Q: The target is a YwqK family antitoxin from Pedobacter petrophilus: MMLSLNGKYLNGKYKIPLDEKIYALYNIKNGMITGDAFWYTNGGHLECKLEYKRGVCNGLKENFDNDGKVWLRQEYKNGKQDGLSEMYSNGLLNIKSEYKKGKRDGKQISYSSGKLISETEY

The starting binder is a nanobody, numbered sequentially along its chain: EVQLVESGGGLVQAGGSLRLSCAASGSTFSDADMGWYRQAPGKQRVVVASILSGGDTFYSNSVKGRFTISRDNAKNTVYLQMNSLKPEDTAVYYCWLWTSRFGYYWGQGTQVTVSS

Co-folded model of the target and the binder:
């Protein structure tokens, strides 16, 4: 999707209120979201960061807890989940899953206190 | 357009249970990540539980072992079973949904009040 105003594509940084409690920060080049996008609470806590290329999710999506630690990291390619999905508890990896073209495909590995406890193939 | 409608909140005594439901309309869903956050008066919203499209679940430390998140893709619904409720669980509970196509959606919330 290309974003425009008065017949010209948007360029620059935009702060977009999503509701009364959350806003997004986008970088837009030639009408397309690009680079890092950020979602914040109105209290200033970063909730989500996601990389875009030419208007589509492409790169890492990271979700943060109230202490600023990542609890979810997901890889995207061309708008679909592709690569690793990693969930953390208190900074320690709990679950690592592999995705291809938006679907779980490959290994899922679970950990407890940093030690591998199970491994499943999909 | 996706709409999220929460239900199942209410007043309950400490030690009791509630089951929250959040139905999603507008036809996306086996590929969505879904979850719950909560917000007590004057506090920031905090993550409670999440369930990814692949089925993986996350729980915050304060609810782990007491709450269970699940989903029914045929009904486009996510559930939060809340057991062993404590007064500190008192909050408005909001469901959310994420897809790479549409981004985030949030419901309007359902109040949970836990009395001693």
């Amino acid at each position: 999707m290309m974003l425009s105003l008065n017949g010209k594509y948007l360029n620059g940084k935009y702060k977009i209120p999503l509701d009364e409690k959350i806003y997004a920060l986008y970088n837009i080049k030639n009408g397309m979201i690009t680079g890092d996008a950020f979602w914040y609470t109105n209290g200033g806590h970063l909730e989500c960061k996601l990389e875009y290329k030419r208007g589509v999710c492409n790169g890492l999506k990271e979700n943060f807890d109230n202490d600023g630690k990542v609890w979810l990291r997901q890889e995207y390619k061309n708008g679909k989940q592709d690569g690793l999905s990693e969930m953390y508890s208190n900074g320690l990896l709990n679950i690592k899953s592999e995705y291809k073209k938006g679907k779980r495909d490959g290994k899922q590995i679970s950990y407890s206190s940093g030690k591998l406890i199970s491994e499943t193939e999909y | 357009e996706v709409q999220l409608v929460e239900s199942g909140g209410g007043l309950v005594q400490a030690g009791g249970s509630l089951r929250l439901s959040c139905a999603a309309s507008g036809s996306t869903f086996s590929d969505a990540d879904m979850g719950w956050y909560r917000q007590a008066p004057g506090k920031q919203r905090v993550v409670v539980a999440s369930i990814l499209s692949g089925g993986d679940t996350f729980y915050s430390n304060s609810v782990k072992g007491r709450f269970t998140i699940s989903r029914d893709n045929a009904k486009n619904t996510v559930y939060l079973q809340m057991n062993s409720l404590k007064p500190e669980d008192t909050a408005v509970y909001y469901c959310w949904l994420w897809t790479s196509r549409f981004g985030y959606y949030w419901g309007q919330g359902t109040q949970v009040t836990v009395s001693s």

Where do they meet?

A: Mostly on the target's strands, which present hydrophobic side chains such as W71, L72 and M87 alongside charged K61, with R104 on a loop. The binder uses all three CDR loops and part of its framework. All structures and binding outcomes here are computed predictions, not experimental measurements.

Q: Each trial mutates the best design so far, the parent sequence. Does the M34V variant still hold onto the target as well as before?

A: Yes, and it is predicted to hold even better, so M34V is kept. Neither residue at this CDR1 position touches the target steadily, so contacts don't explain the gain.

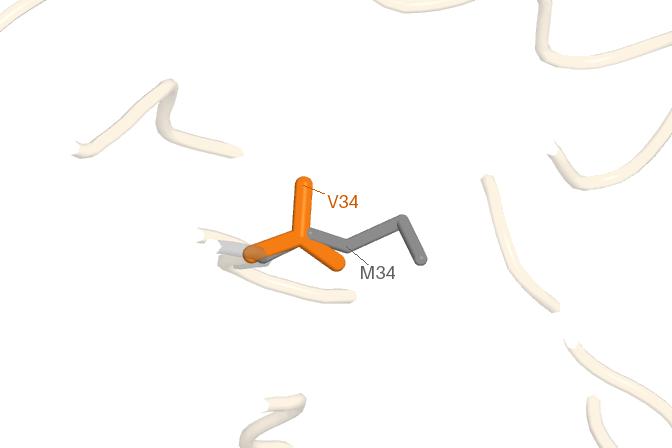
M34V has no target residue near enough to draw; close-ups show old side chains in gray, new ones in orange and target residues in blue. These views use one predicted model apiece and draw its polar contacts as dashes; the description keeps to bonds found in a majority of the models.

Q: Does G54D+W98F make this a better binder?

A: No, a far worse one in the prediction. In CDR2, D54 keeps the backbone hydrogen bond to target R104, adding a salt bridge there and a hydrogen bond to target Y99. In CDR3, the smaller F98 retains target L50 and K61 but loses C57. The binder shifts, and hydrogen bonds to target K21, S89 and S97 disappear. Those losses may outweigh the local gains, though neither mutation can be blamed alone.

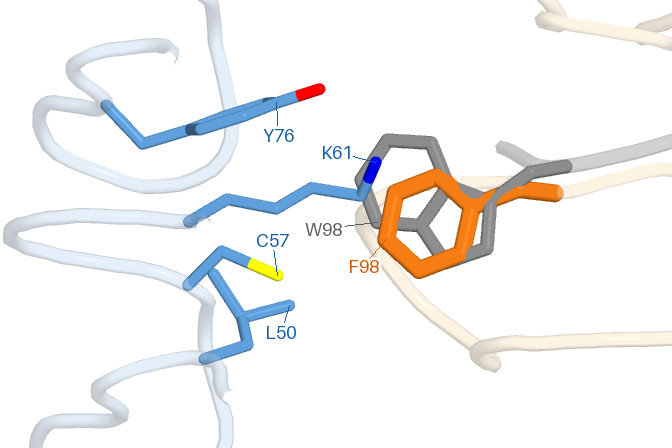
W98F beside target L50, C57, K61 and Y76.

Q: What happens to binding in the S50R+F58I variant?

A: It likely drops sharply. In the parent sequence, both CDR2 residues rest on target W71, and F58 also meets target M87. The variant cannot be placed reliably, so its contacts are unknown.

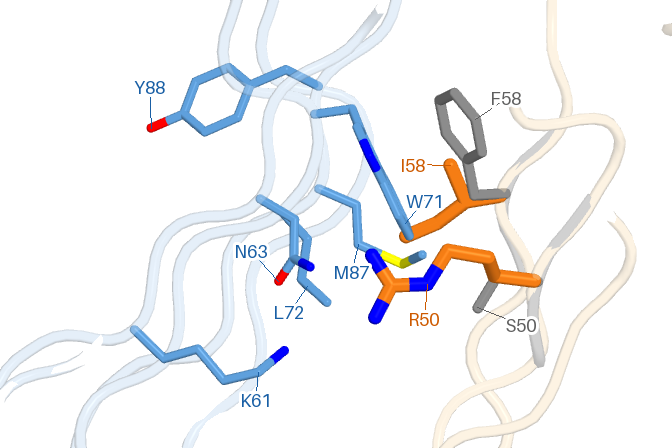
S50R+F58I laid onto the parent's pose, near target W71 and M87.

Q: Were the binder to carry F58V alone, how would it fare against the parent sequence?

A: Likely far worse, with no dependable binding arrangement. Valine branches close to the backbone and may fit poorly where the flat ring lies against target W71 and M87.

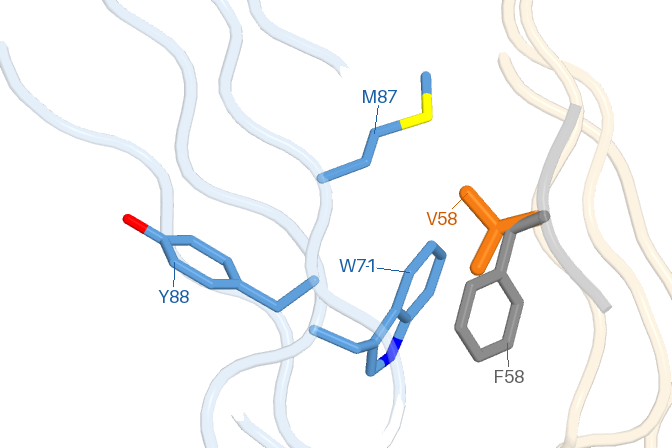
F58V beside target W71, M87 and Y88.

Q: Is F58Y+Y104F worth pursuing for binding?

A: No, it is predicted to bind worse. Y58 preserves the packing on target W71 and M87. In CDR3, F104 still touches target W39 but loses C48 and, lacking a hydroxyl, the hydrogen bonds to target K61 and N63. That points to Y104F, although the trial doesn't isolate it.

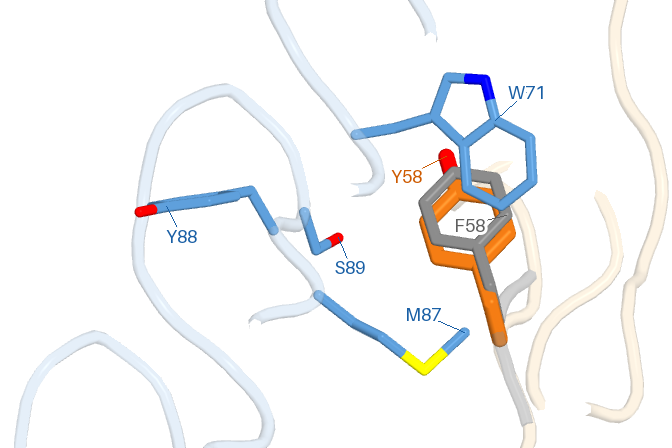
F58Y beside target W71, M87, Y88 and S89.

Q: Does the L52K variant hold on as well as the parent sequence?

A: No, its predicted hold is far weaker, and its placement is uncertain. L52 in CDR2 sits against target L72 and M87, a greasy patch that probably offers little to a charged amine.

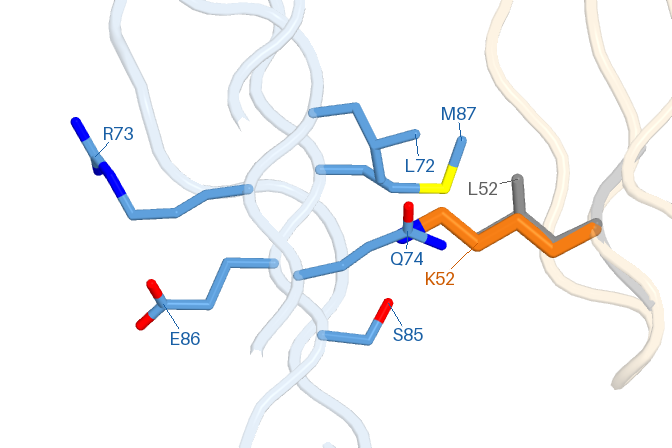
L52K laid onto the parent's pose, near target L72, S85 and M87.

Q: Does F58L+Y104K improve the binder?

A: No, it is computed to be much worse, with no trustworthy pose. It removes the ring lying on target W71 and M87 as well as the tyrosine bonded to target K61 and N63. Either loss could matter.

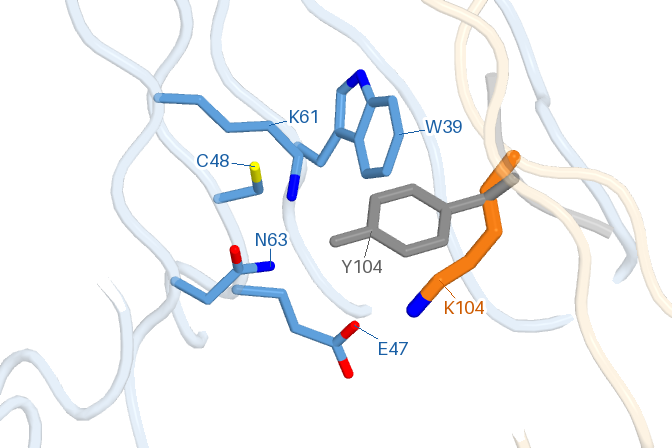
Y104K beside target W39, C48, K61 and N63.

Q: What does S100D do to binding?

A: Binding likely falls a long way. S100 in CDR3 nestles against target C57 and Y76 and hydrogen-bonds to the backbone of target G79. The variant has no clear placement, perhaps because this spot cannot accommodate a larger, charged group.

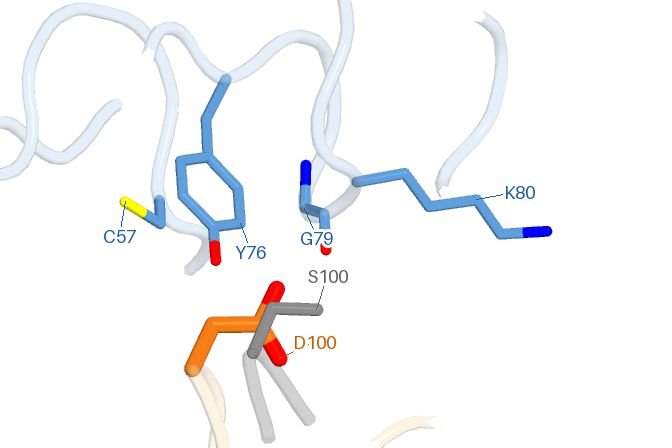
S100D beside target C57, Y76 and G79.

Q: How would a binder carrying L52Q fare?

A: Likely far worse than the parent sequence. Q52 keeps target M87 and gains a hydrogen bond to target S85, but leaves target L72. Packing on target I22, N66 and I95 also goes. A new hydrogen bond apparently doesn't make up for leucine's hydrophobic fit.

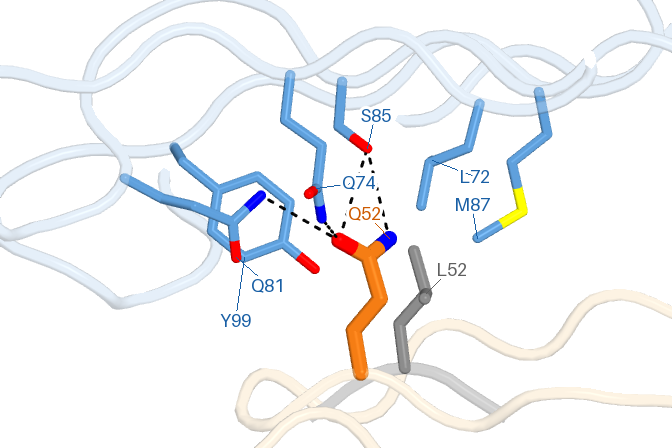
L52Q beside target L72, S85 and M87.

Q: Is D33K+D56Q worth pursuing?

A: No, its expected binding is far poorer, and no reliable complex emerges. In the parent sequence, D33 in CDR1 hydrogen-bonds to target Q74, while D56 in CDR2 touches target I95, hydrogen-bonds to S97 and forms a salt bridge with R104. Neutral glutamine cannot keep that bridge, though the charge reversal at binder position 33 may also hurt.

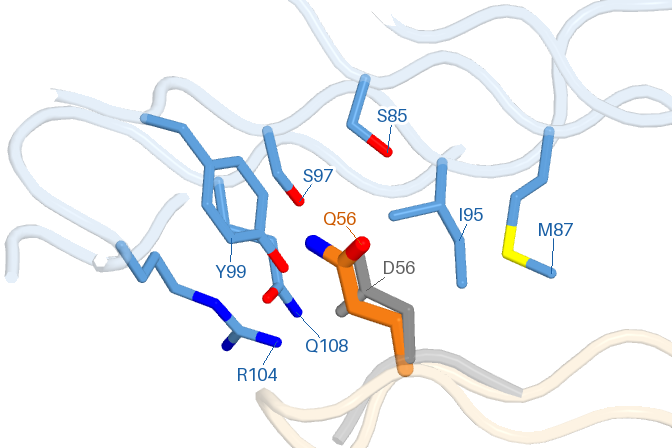
D56Q laid onto the parent's pose, near target I95, S97 and R104.

Q: Does S100R+Y104F keep the binder's hold on the target?

A: No, the modelled hold is much weaker, and the new contacts can't be assigned. Arginine may crowd target C57 and Y76, while phenylalanine lacks the hydroxyl that reaches target K61 and N63.

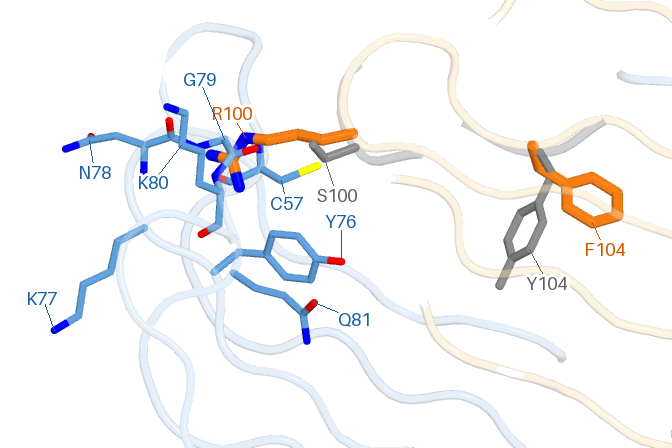
S100R+Y104F laid onto the parent's pose, with target C57, Y76 and G79.

Q: Does F58G make a better binder?

A: Yes, it is predicted to, and it joins M34V in the parent sequence. G58 gives up target W71 and only grazes M87, while binder D56 gains a hydrogen bond to target Q108. So the ring is dispensable, despite the valine result. Having no side chain may let CDR2 settle in a way that valine doesn't allow.

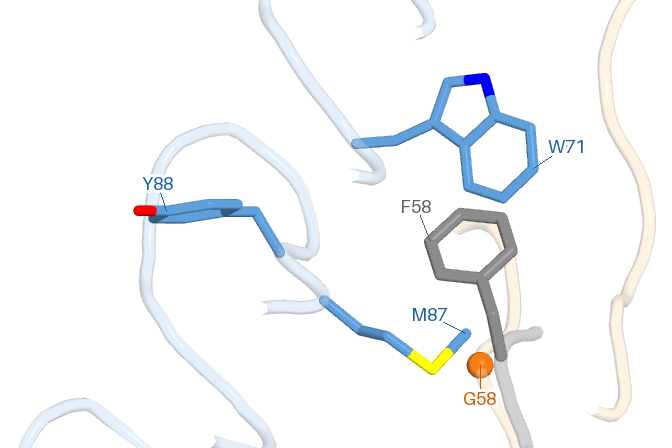
F58G beside target W71, M87 and Y88.

Q: What happens to binding with S100I?

A: It likely goes down steeply, leaving no credible pose. Isoleucine cannot make serine's hydrogen bond to target G79 and may be too bulky beside target C57 and Y76.

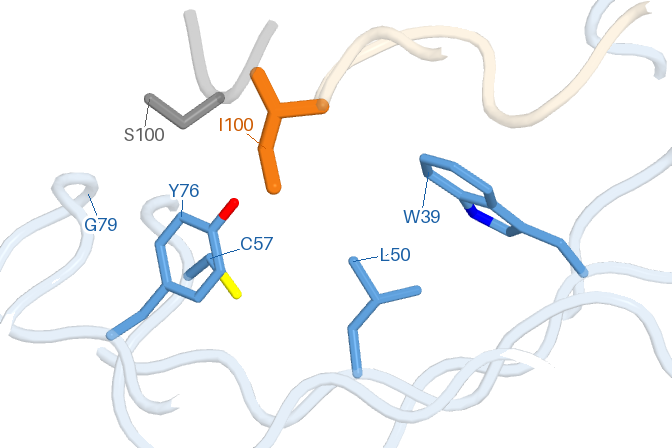
S100I beside target C57, Y76 and G79.

Q: Were the binder to carry T57S+S100V, how would it compare?

A: Likely worse than the parent sequence. Position 57 in CDR2 only brushes target M87 and I95 either way. V100 still rests on target C57 and Y76 but loses the bond to G79. Binder W106 gains contact with target D19 and K21, yet binder W98 loses its hydrogen bond to target Y76, and framework R45 and V46 come off target I22 and N66. Valine's bulk may be nudging the interface.

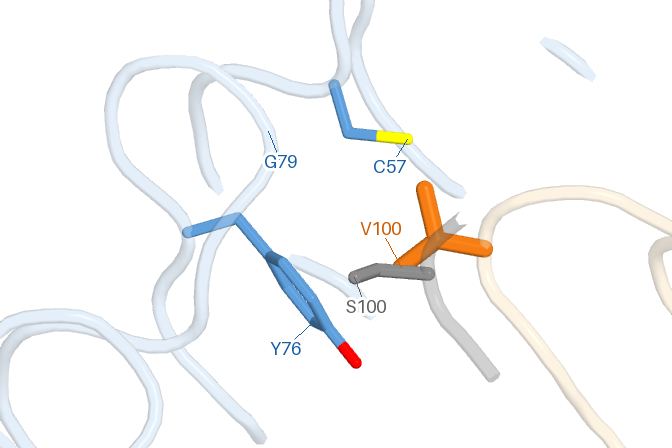
S100V beside target C57, Y76 and G79.

Q: Is G58A worth pursuing for binding?

A: No, predicted binding is weaker. The added methyl packs against target M87, but binder V46 loses target N66. Even a small side chain may undo the fit that glycine permits.

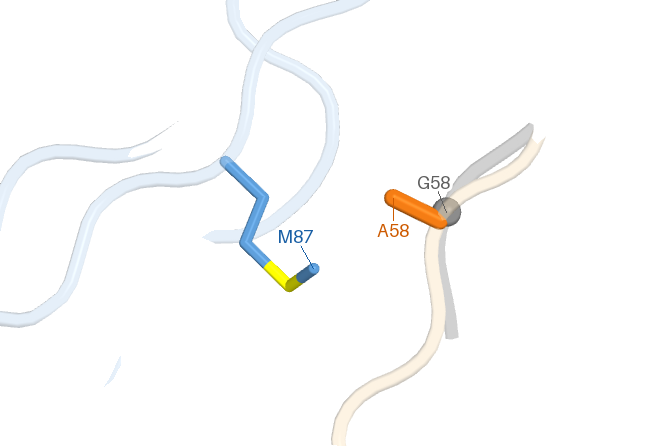
G58A beside target M87.

Q: Does the L52A variant hold on as well as before?

A: No, it is expected to hold far less well, and its position is unresolved. Alanine is probably too short to cover target L72 and M87. Taken with lysine and glutamine, this suggests that both size and hydrophobicity count here.

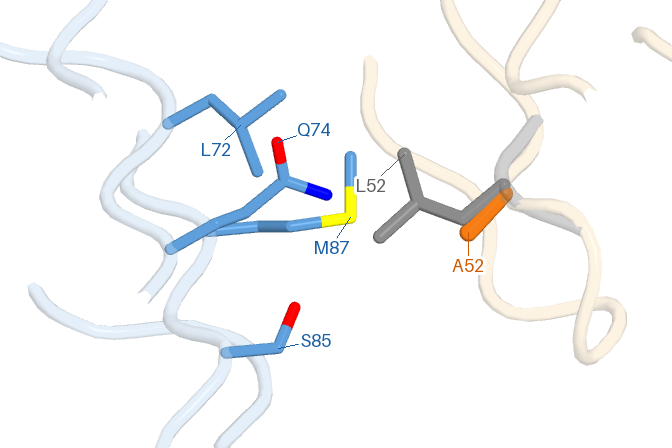
L52A laid onto the parent's pose, near target L72 and M87.

Q: Does D56I+Y104G give a better binder?

A: No, a far worse one by prediction, without a dependable pose. The pair removes the carboxylate serving target S97, R104 and Q108, and the tyrosine serving target C48, K61 and N63. Their separate costs are unknown.

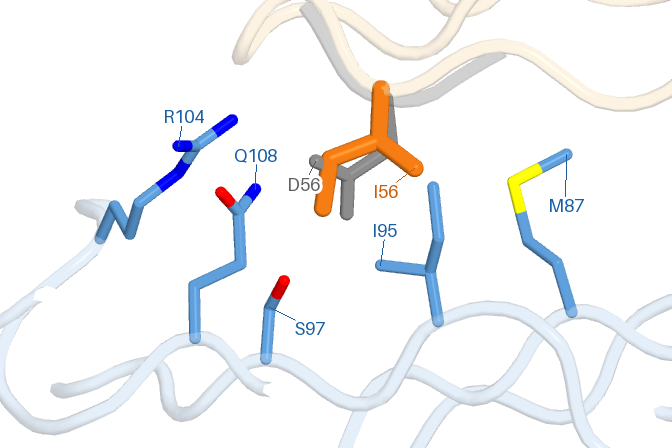
D56I laid onto the parent's pose, near target S97, R104 and Q108.

Q: What happens to binding in the S50G+S100A variant?

A: It likely goes up, and both mutations are kept. G50 leaves target W71 and skims M87. A100 stays against target C57 and Y76 without the bond to G79, and binder Q44 loses a hydrogen bond to target H45. These contacts don't explain the gain, and neither mutation can take sole credit. Still, smallness seems to matter more than the hydroxyl at position 100.

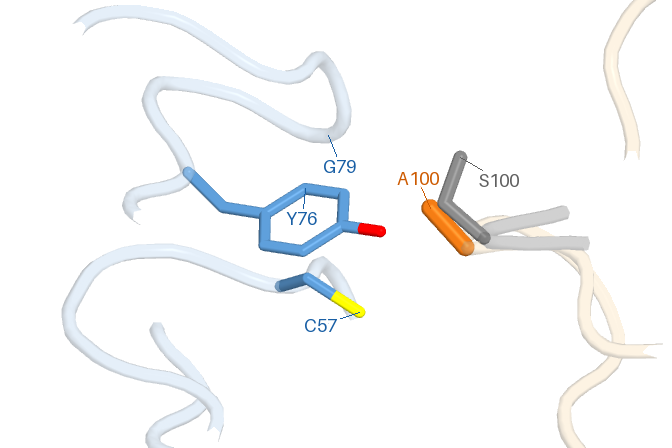
S100A beside target C57, Y76 and G79.

Q: How would D56H+G58A fare against the parent sequence?

A: Likely far worse, with no reliable placement. G58A is already unfavorable alone, and histidine probably adds to the cost by removing the negative charge facing target R104.

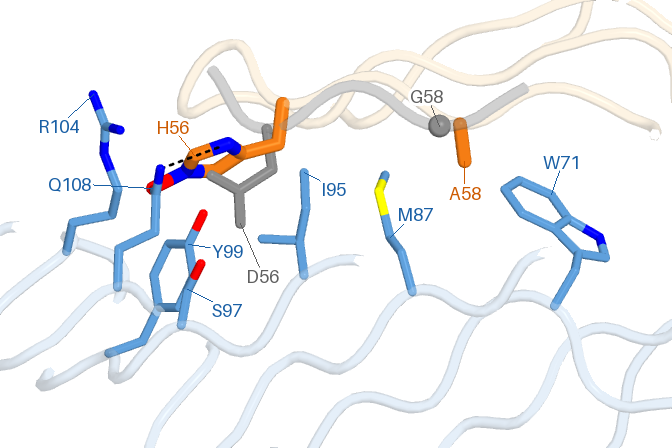
D56H+G58A beside target M87, S97, R104 and Q108.

Q: Which design comes out best overall?

A: M34V+S50G+F58G+S100A, which has a confidently modelled interface and is predicted to bind far better than the start: EVQLVESGGGLVQAGGSLRLSCAASGSTFSDADVGWYRQAPGKQRVVVAGILSGGDTGYSNSVKGRFTISRDNAKNTVYLQMNSLKPEDTAVYYCWLWTARFGYYWGQGTQVTVSS

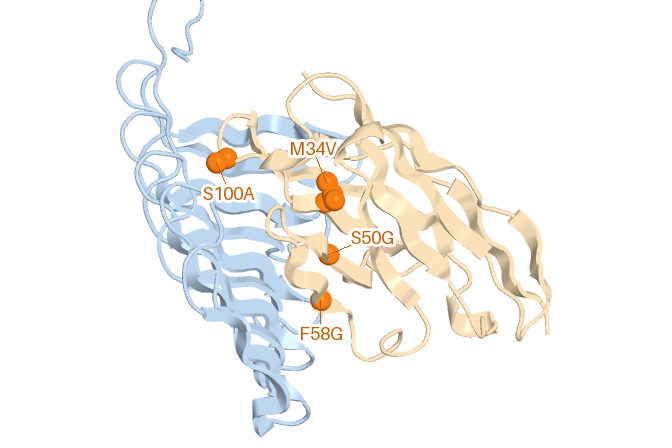
The whole final complex, with the target pale blue, the binder pale orange and side chains that differ from the start as orange spheres.

Q: So what does this target want from a binder?

A: In CDR2, the predictions favor leucine at 52 against target L72 and M87, and aspartate at 56 facing target S97, R104 and Q108. In CDR3, they favor tryptophan at 98 against target W39, L50, K61 and Y76, and tyrosine at 104 bonding to target K61 and N63. The case for 56, 98 and 104 rests on contacts and paired mutations. Around these, binder D33 bonds to target Q74, V47 and W96 cover target W71, and framework residues including Q39, R45 and W106 hold the region around target K21 and I22.

Elsewhere the predictions favor small residues: glycine at 58, and glycine at 50 together with alanine at 100. They also prefer valine at 34, which makes no steady contact. They argue against polar or shortened replacements for L52, valine or alanine at 58, bulk or charge at 100, and losing the D56 carboxylate or Y104 hydroxyl. An added local contact is not favored when the rest of the interface loosens with it.